Fitting a minibinder to a LAGLIDADG homing endonuclease domain

How can a small helical protein cover an oily patch while also accommodating the charges around it? That is the problem posed by this site on a LAGLIDADG homing endonuclease domain-containing protein from the Patescibacteria group. Its largely helical surface mixes aliphatic and aromatic side chains with basic and acidic ones. All structures and binding effects here are computed, and none has been tested by experiment.

The target sequence is: MVINRKQTIALILWWCEGTKIRRDKRWKDSYLYPIEVTNTDPKIIKIFINFLREDLKVPGDKIKGQIQVHEGDDQEKLEKFWSSYLSLPKQQFNKTIVRPKGNRFRNNHGTFKLRTYDKKLYLILQSLLEDELKIFSVNTTESGAIG

The 94-residue starting binder is: NEIEELKKQADIAEALIYYYAEEIKKNNIFDKDSDEYILFIAAMRKLFRYIAKLRLKANQPEEIEKILEKLENDPEFKDFGKELKEELEEIKKQ

The two are predicted to dock like this:
Amino acid sequence: MVINRKQTIALILWWCEGTKIRRDKRWKDSYLYPIEVTNTDPKIIKIFINFLREDLKVPGDKIKGQIQVHEGDDQEKLEKFWSSYLSLPKQQFNKTIVRPKGNRFRNNHGTFKLRTYDKKLYLILQSLLEDELKIFSVNTTESGAIG
Amino acid sequence: NEIEELKKQADIAEALIYYYAEEIKKNNIFDKDSDEYILFIAAMRKLFRYIAKLRLKANQPEEIEKILEKLENDPEFKDFGKELKEELEEIKKQ
Repeated sequence: MVINRKQTIALILWWCEGTKIRRDKRWKDSYLYPIEVTNTDPKIIKIFINFLREDLKVPGDKIKGQIQVHEGDDQEKLEKFWSSYLSLPKQQFNKTIVRPKGNRFRNNHGTFKLRTYDKKLYLILQSLLEDELKIFSVNTTESGAIG
Repeated sequence: NEIEELKKQADIAEALIYYYAEEIKKNNIFDKDSDEYILFIAAMRKLFRYIAKLRLKANQPEEIEKILEKLENDPEFKDFGKELKEELEEIKKQ
């Protein structure tokens, strides 16, 4: 896969999630390989879903979403916003998480998690990410100057 | 050793912030309404928040302030640096 600037940023967004392979403790040697991003900013989620659809060719029915809202939020309105904005059917949303009313929110769209599971893609993305991060490990002492 | 890994990841993320800042400047990407500018700023913001969490866990709050100083001293990123400073205060409350 030829990696361009937009694809590199998508990998970095995924890295910042800190998502790890999860062992399914009910089964020996069974693992889940999550490719996911959680954010309140719709543009970040849009960048990542386009990466899944266009660059990774993830089948549309394997892409899942989930919103988190707070008590008092208009859940239906927020679900319609995310579904329309991402062109992701509400049938592919996991059950909405409703949290207790908090002090404040930075964004009126709630929090959205975008996720797919794929072992082969996960390992490919991990290798590409490692290569990208290695470049910056070597350069940290010389690349710190800004104007 | 877990702390050392946090520091390494934060160092790499910091280098990425400066790299993206330089890419904006080298390519004259200063139309704040352009998709390309928005993409870079979103990435830098996500990286900064990641660094803040790692540095706070590693007990290195001074390293976060160094990033803010560099951004605020750069005319092209002064306002962005101020925004990140406000975000840092929110992160510390968590």

The binder meets the target mainly through its first two helices. Each step makes one or more substitutions in the best design so far and is compared with that design.

Is I29->Y/L71->Q/E87->D expected to enhance or reduce affinity? It is expected to do neither. These binder positions lie in a loop, helix 3 and helix 4, respectively, and none touches the target steadily before or after the change. That probably explains the indifference, and the starting design stays.

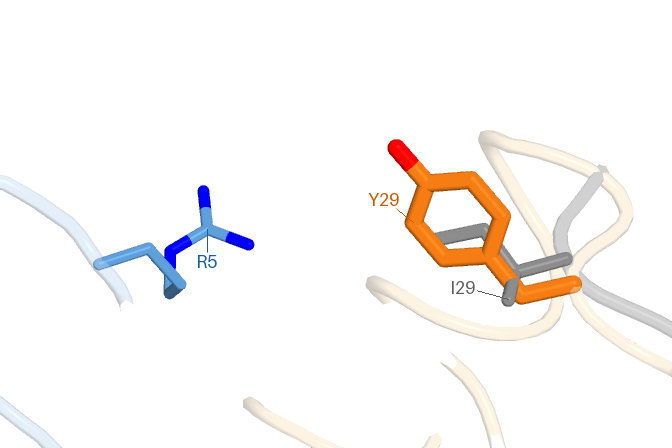
The I29->Y site is shown with target R5, with the old side chain gray, the new one orange and target residues blue. Dashes in these pictures mark polar contacts in a single prediction; a bond that most other predictions lack is treated as absent in the text.

Does A15->K make this binder stickier to the target? No, it is predicted to be about equally sticky. The alanine in helix 1 only grazes target F136, whereas lysine lies against that residue and hydrogen-bonds to its backbone. The cost of ordering a flexible, well-hydrated side chain may offset the added contact. The substitution is not kept.

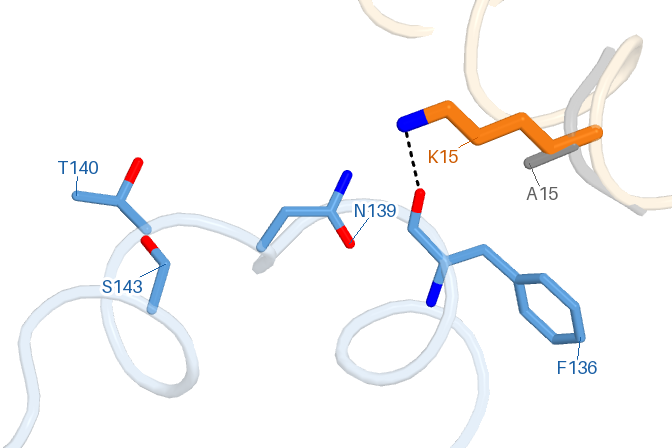
A15->K is shown with target F136, N139, T140 and S143.

With Y50->I, does the binder become less sticky toward the target? Yes, the prediction is less sticky. In helix 2, the tyrosine rests on target W15 and C16, but isoleucine retains only C16. Binder Q9 also loses target W15, and binder A43 loses target I9. A short, branched side chain seems unable to supply the reach and flat face that an aromatic ring offers a tryptophan. Tyrosine stays.

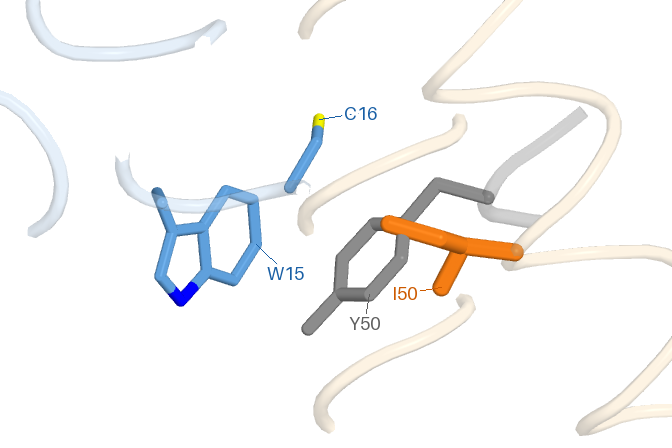
Y50->I is shown with target W15 and C16.

Is the A13->L/Y20->R/N27->T variant a weaker or stronger partner for the target? Far weaker, the model suggests. All three positions are in helix 1. Leucine touches target W15 as alanine did, arginine trades the tyrosine's packing on target I9 for a salt bridge to target E132, and threonine sits more fully against target R5 than asparagine did.

The binder also shifts. Its D35 pairs with target K6, and its D35 and I38 reach target I47, but its Q9 and I12 leave target W15 and its F40 leaves target R5. The new contacts seem a poor exchange for the original fit, although no single substitution can be blamed. None is kept.

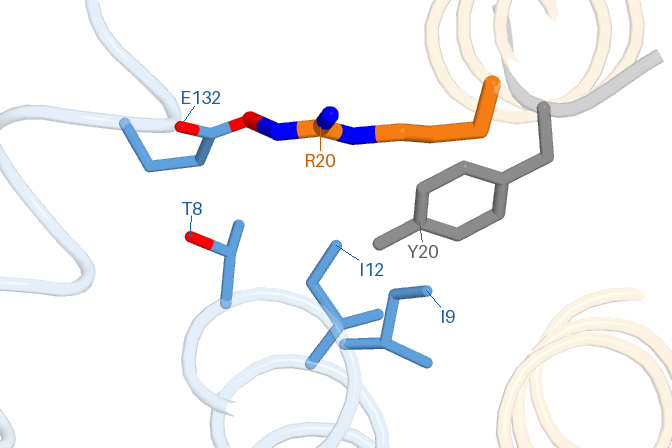
Y20->R is shown with target T8, I9, I12 and E132.

Is E23->K expected to raise or lower affinity? It is expected to lower it sharply. The glutamate in helix 1 forms a salt bridge with target R5, while lysine finds no steady partner. Binder L16 and Y20 also lose their contacts with target I12 and I9, respectively. The likely cause is that the charge reversal replaces attraction to the arginine with repulsion. Glutamate stays.

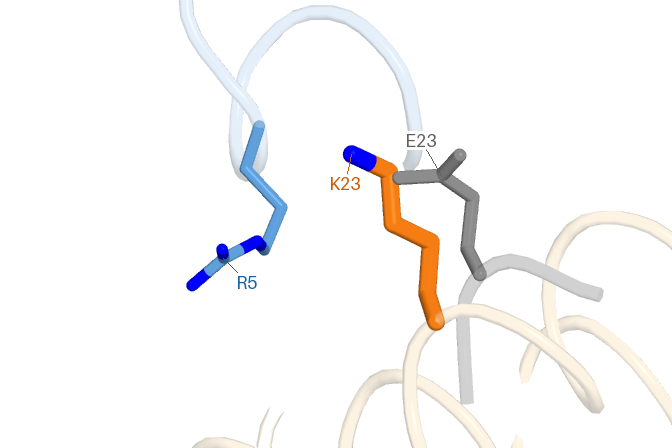
E23->K is shown with target R5.

Does E22->M/A42->W/K46->L make the binder stickier? No, it is predicted to be much less sticky. Position 22 in helix 1 has no steady target contact either way. In helix 2, tryptophan keeps the alanine's contact with target I44 and spreads onto target N39 and D41. Leucine preserves the lysine's packing on target L13 and C16 but cannot form its salt bridge to target E17. Binder L16 also loses target I12.

Lysine suits this spot because it combines a greasy stem with a charged tip. Losing that tip or crowding position 42 could each explain the result, and this variant cannot separate them. It is dropped.

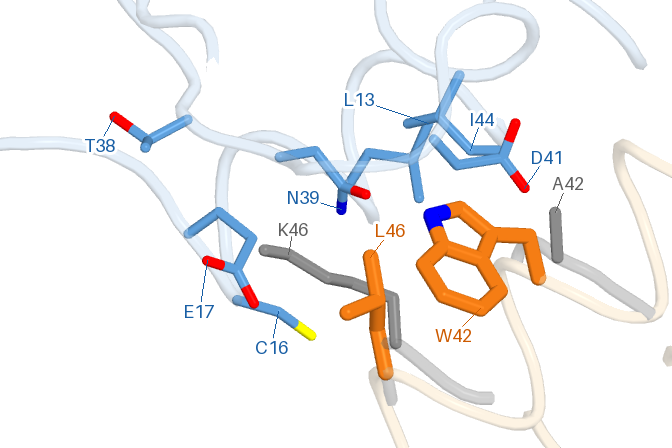
K46->L/A42->W is shown with target L13, C16, E17, T38, N39, D41 and I44.

With E90->Q, does the binder become less sticky? No, it is predicted to be about as sticky as before. The glutamate in helix 4 lies against target R106 and forms a salt bridge with it, while glutamine only brushes it. Binder L16 again loses target I12, so that loss need not be costly. Unlike the pairing at binder E23, this salt bridge appears dispensable, perhaps because water competes well for charges away from the main contact helices. The starting design remains the best so far.

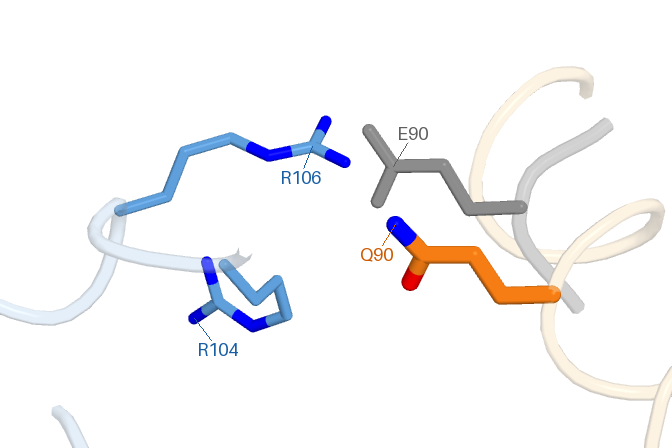
E90->Q is shown with target R104 and R106.

Is A13->E/K70->R/D74->E a weaker or stronger partner? Far weaker, by prediction, and the variant cannot be placed reliably on the target. Binder K70 in helix 3 and D74 in a loop have no steady target contact to begin with, and both substitutions conserve charge. Binder A13, however, sits against target W15. Forcing a carboxylate against that ring is the leading suspect, though it is not tested alone. The variant is discarded.

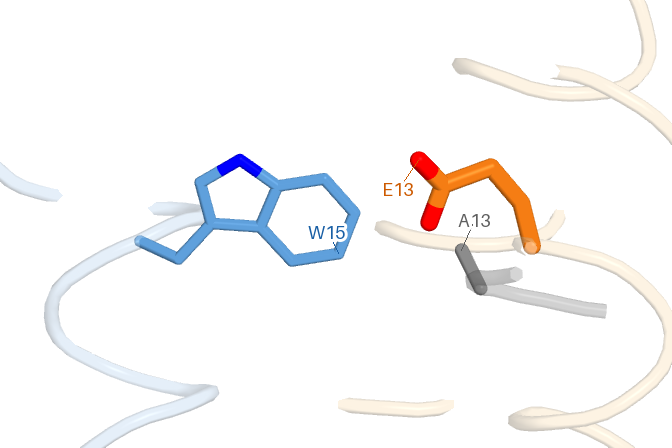
A13->E is shown with target W15.

Is A42->G expected to enhance or reduce affinity? It is expected to enhance it. The alanine in helix 2 packs against target I44, which glycine hardly touches. Elsewhere, binder A43 loses target I9, and binder D35 gains a salt bridge to target K43. Glycine usually destabilizes a helix, but removing the methyl group may let this one settle into a better position. That reading agrees with the poor showing of the variant carrying tryptophan here. The G42 variant becomes the best design so far.

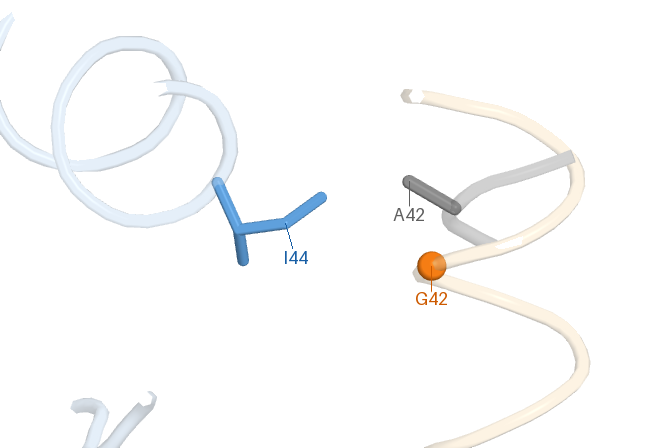
A42->G is shown with target I44.

Does Q9->V/L16->F/I38->T make the binder stickier? No, the prediction is less sticky. In helix 1, valine keeps the glutamine's contact with target W15. Phenylalanine keeps the leucine's contacts with target I12, W15 and F136 and adds target L133, which binder I12 loses. In helix 2, threonine still meets target K43 as isoleucine did. With so much preserved, the contacts do not clearly explain the decline. None of these substitutions is kept.

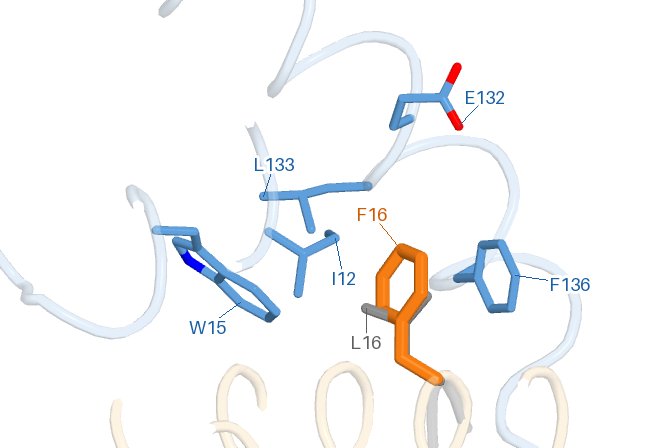
L16->F is shown with target I12, W15, E132, L133 and F136.

With K70->R, does the binder become less sticky? No, it is modeled as about equally sticky. Neither side chain at this helix 3 position holds a steady target contact, and both are positive. The substitution is not kept, but its neutrality here strengthens the suspicion that A13->E caused the trouble in the earlier variant containing both.

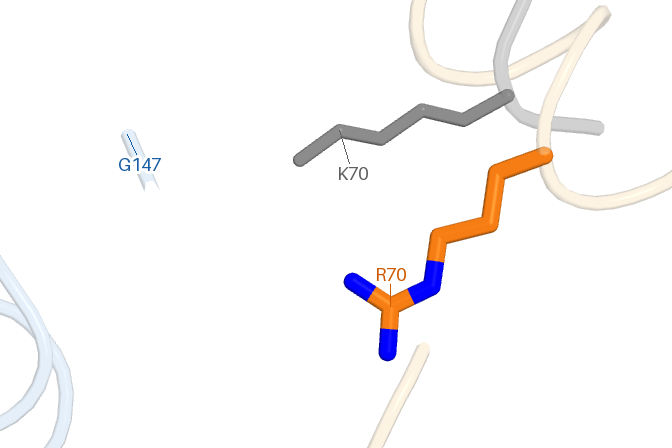
K70->R is shown with target G147.

Is L16->D/F40->T/G42->R a weaker or stronger partner? Much weaker, it appears from the model, which finds no dependable arrangement for the complex. Before the change, binder L16 nestles among target I12, W15 and F136, binder F40 lies on target R5, and binder G42 skims target I44. Aspartate would bury a charge in an oily patch, threonine would remove a ring, and arginine would add bulk where a smaller residue had helped. These effects cannot be separated, and the G42 design stands.

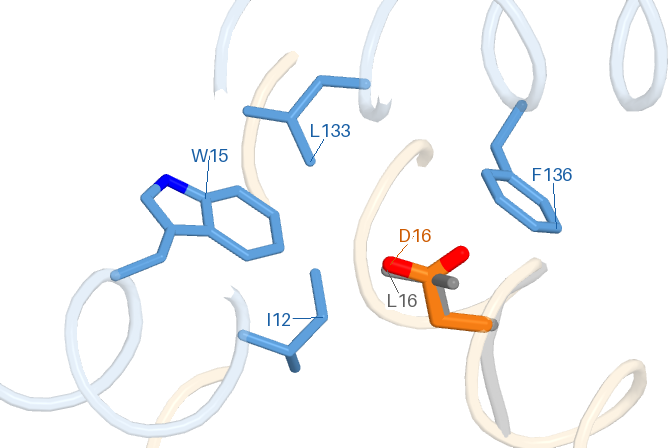
L16->D is shown with target I12, W15, L133 and F136, with the variant laid onto the earlier design's pose.

Is L39->F expected to raise or lower affinity? It is expected to lower it. The leucine in helix 2 fits against target I9 and I47. Phenylalanine retains I47 but meets target K6 in place of I9. Both binder side chains are hydrophobic, so shape is the likely difference, with a rigid ring fitting between the isoleucines less well. Leucine stays.

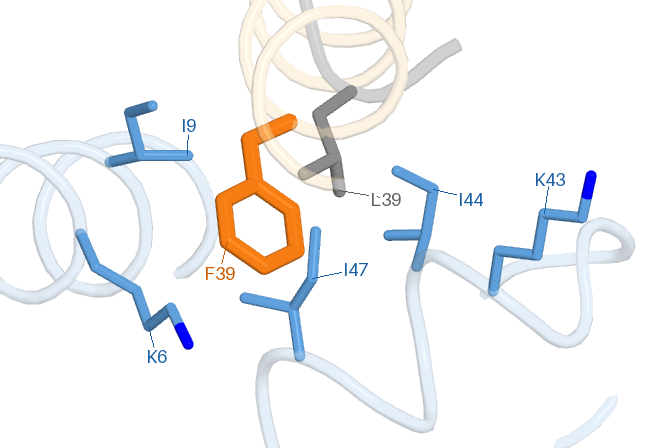
L39->F is shown with target K6, I9, K43, I44 and I47.

Does Q9->M/E87->I/E90->D make the binder stickier? No, it is predicted to be about equally sticky. Methionine in helix 1 rests on target W15 as glutamine did, and binder I12 gains contact with target F136. In helix 4, position 87 still has no steady partner, and position 90 gives up only a glancing touch on target F105. A more hydrophobic residue at position 9 brings no evident benefit in this combination, which is not kept.

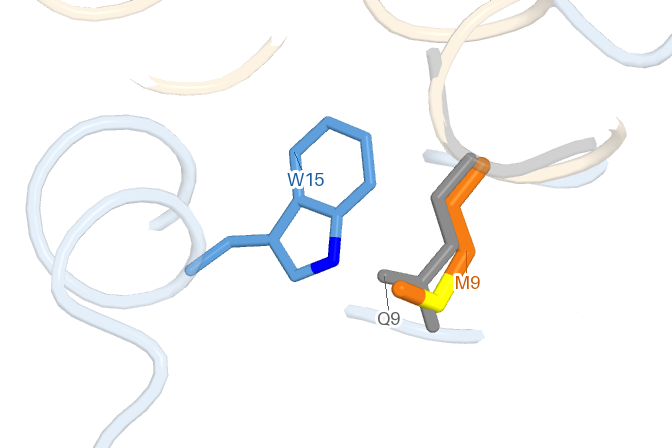
Q9->M is shown with target W15.

With A15->K, now in the G42 design, does the binder become less sticky? No, the predicted stickiness is about the same. Alanine lightly touches target F136 and T140, while lysine packs against F136, this time without the backbone hydrogen bond. This helix 1 position seems to have room for a long side chain without gaining much from it. The best design so far is unchanged.

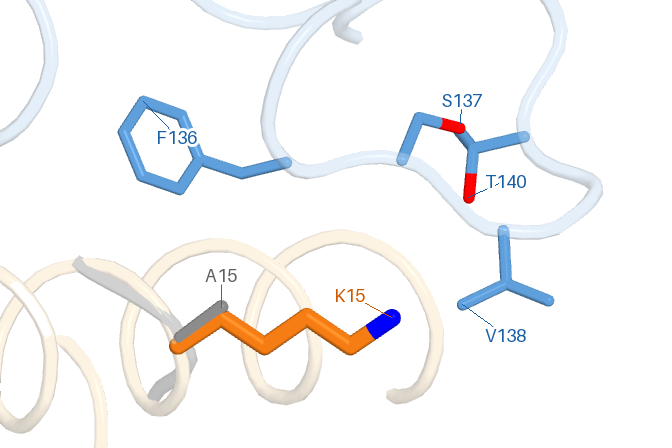
A15->K is shown with target F136, S137, V138 and T140.

Is A15->K/F40->A/E87->V a weaker or stronger partner? Stronger, according to the prediction. Lysine lies along target F136 and T140, both of which alanine only brushed. In helix 2, alanine at position 40 gives up most of the phenylalanine's contact with target R5, and position 87 still makes no steady contact. Meanwhile, binder E23 gains packing against target R5, binder E36 forms a hydrogen bond to it involving the backbone, and binder Y20 reaches target I12.

Removing the ring may give the arginine room to settle among polar partners. That inference is attractive because A15->K alone changes little, but F40->A is never isolated, so the credit belongs to the combination. All three substitutions are kept.

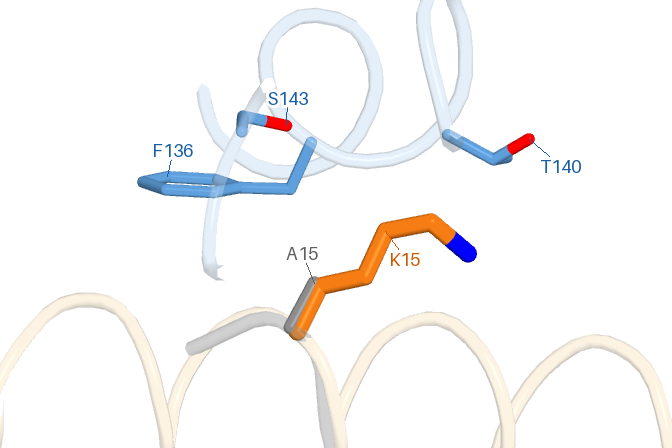
A15->K is shown with target F136, T140 and S143.

This is the best design overall. It carries A15->K/F40->A/A42->G/E87->V, has a confidently modeled interface, and is predicted to bind better than the start.

Its sequence is: NEIEELKKQADIAEKLIYYYAEEIKKNNIFDKDSDEYILAIGAMRKLFRYIAKLRLKANQPEEIEKILEKLENDPEFKDFGKELKEVLEEIKKQ

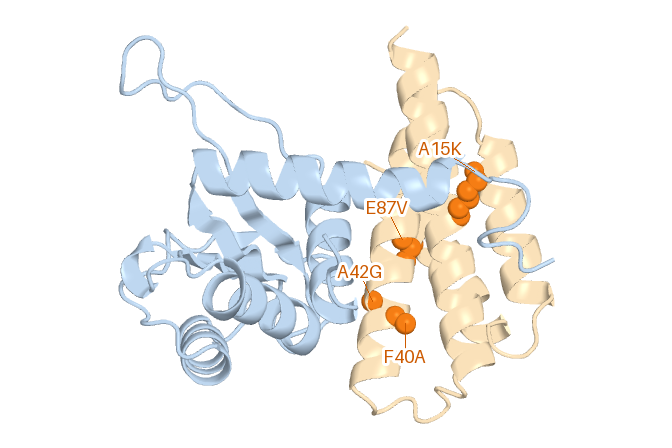
The final complex shows the target in pale blue and the binder in pale orange, with side chains that differ from the start as orange spheres.

What, then, does this target want from a binder? The predictions favor nonpolar cover for target I12, W15, C16 and F136, supplied by binder I12, A13, L16, Y19, Y20, L47 and Y50. The clearest shape preferences are for an aromatic ring over isoleucine at binder position 50 and for leucine over phenylalanine at position 39. Around that patch, they favor an acid at binder position 23 facing target R5, and support retaining binder K46 opposite target E17 and binder D35 opposite target K43.

They also favor leaving room, with glycine at binder position 42 and, less certainly, alanine at 40. Binder positions 15, 70, 87 and 90 appear tolerant. The main thing to avoid is a positive charge at position 23, while acids at 13 or 16 and bulk at 42 are suspect on the evidence of combined substitutions.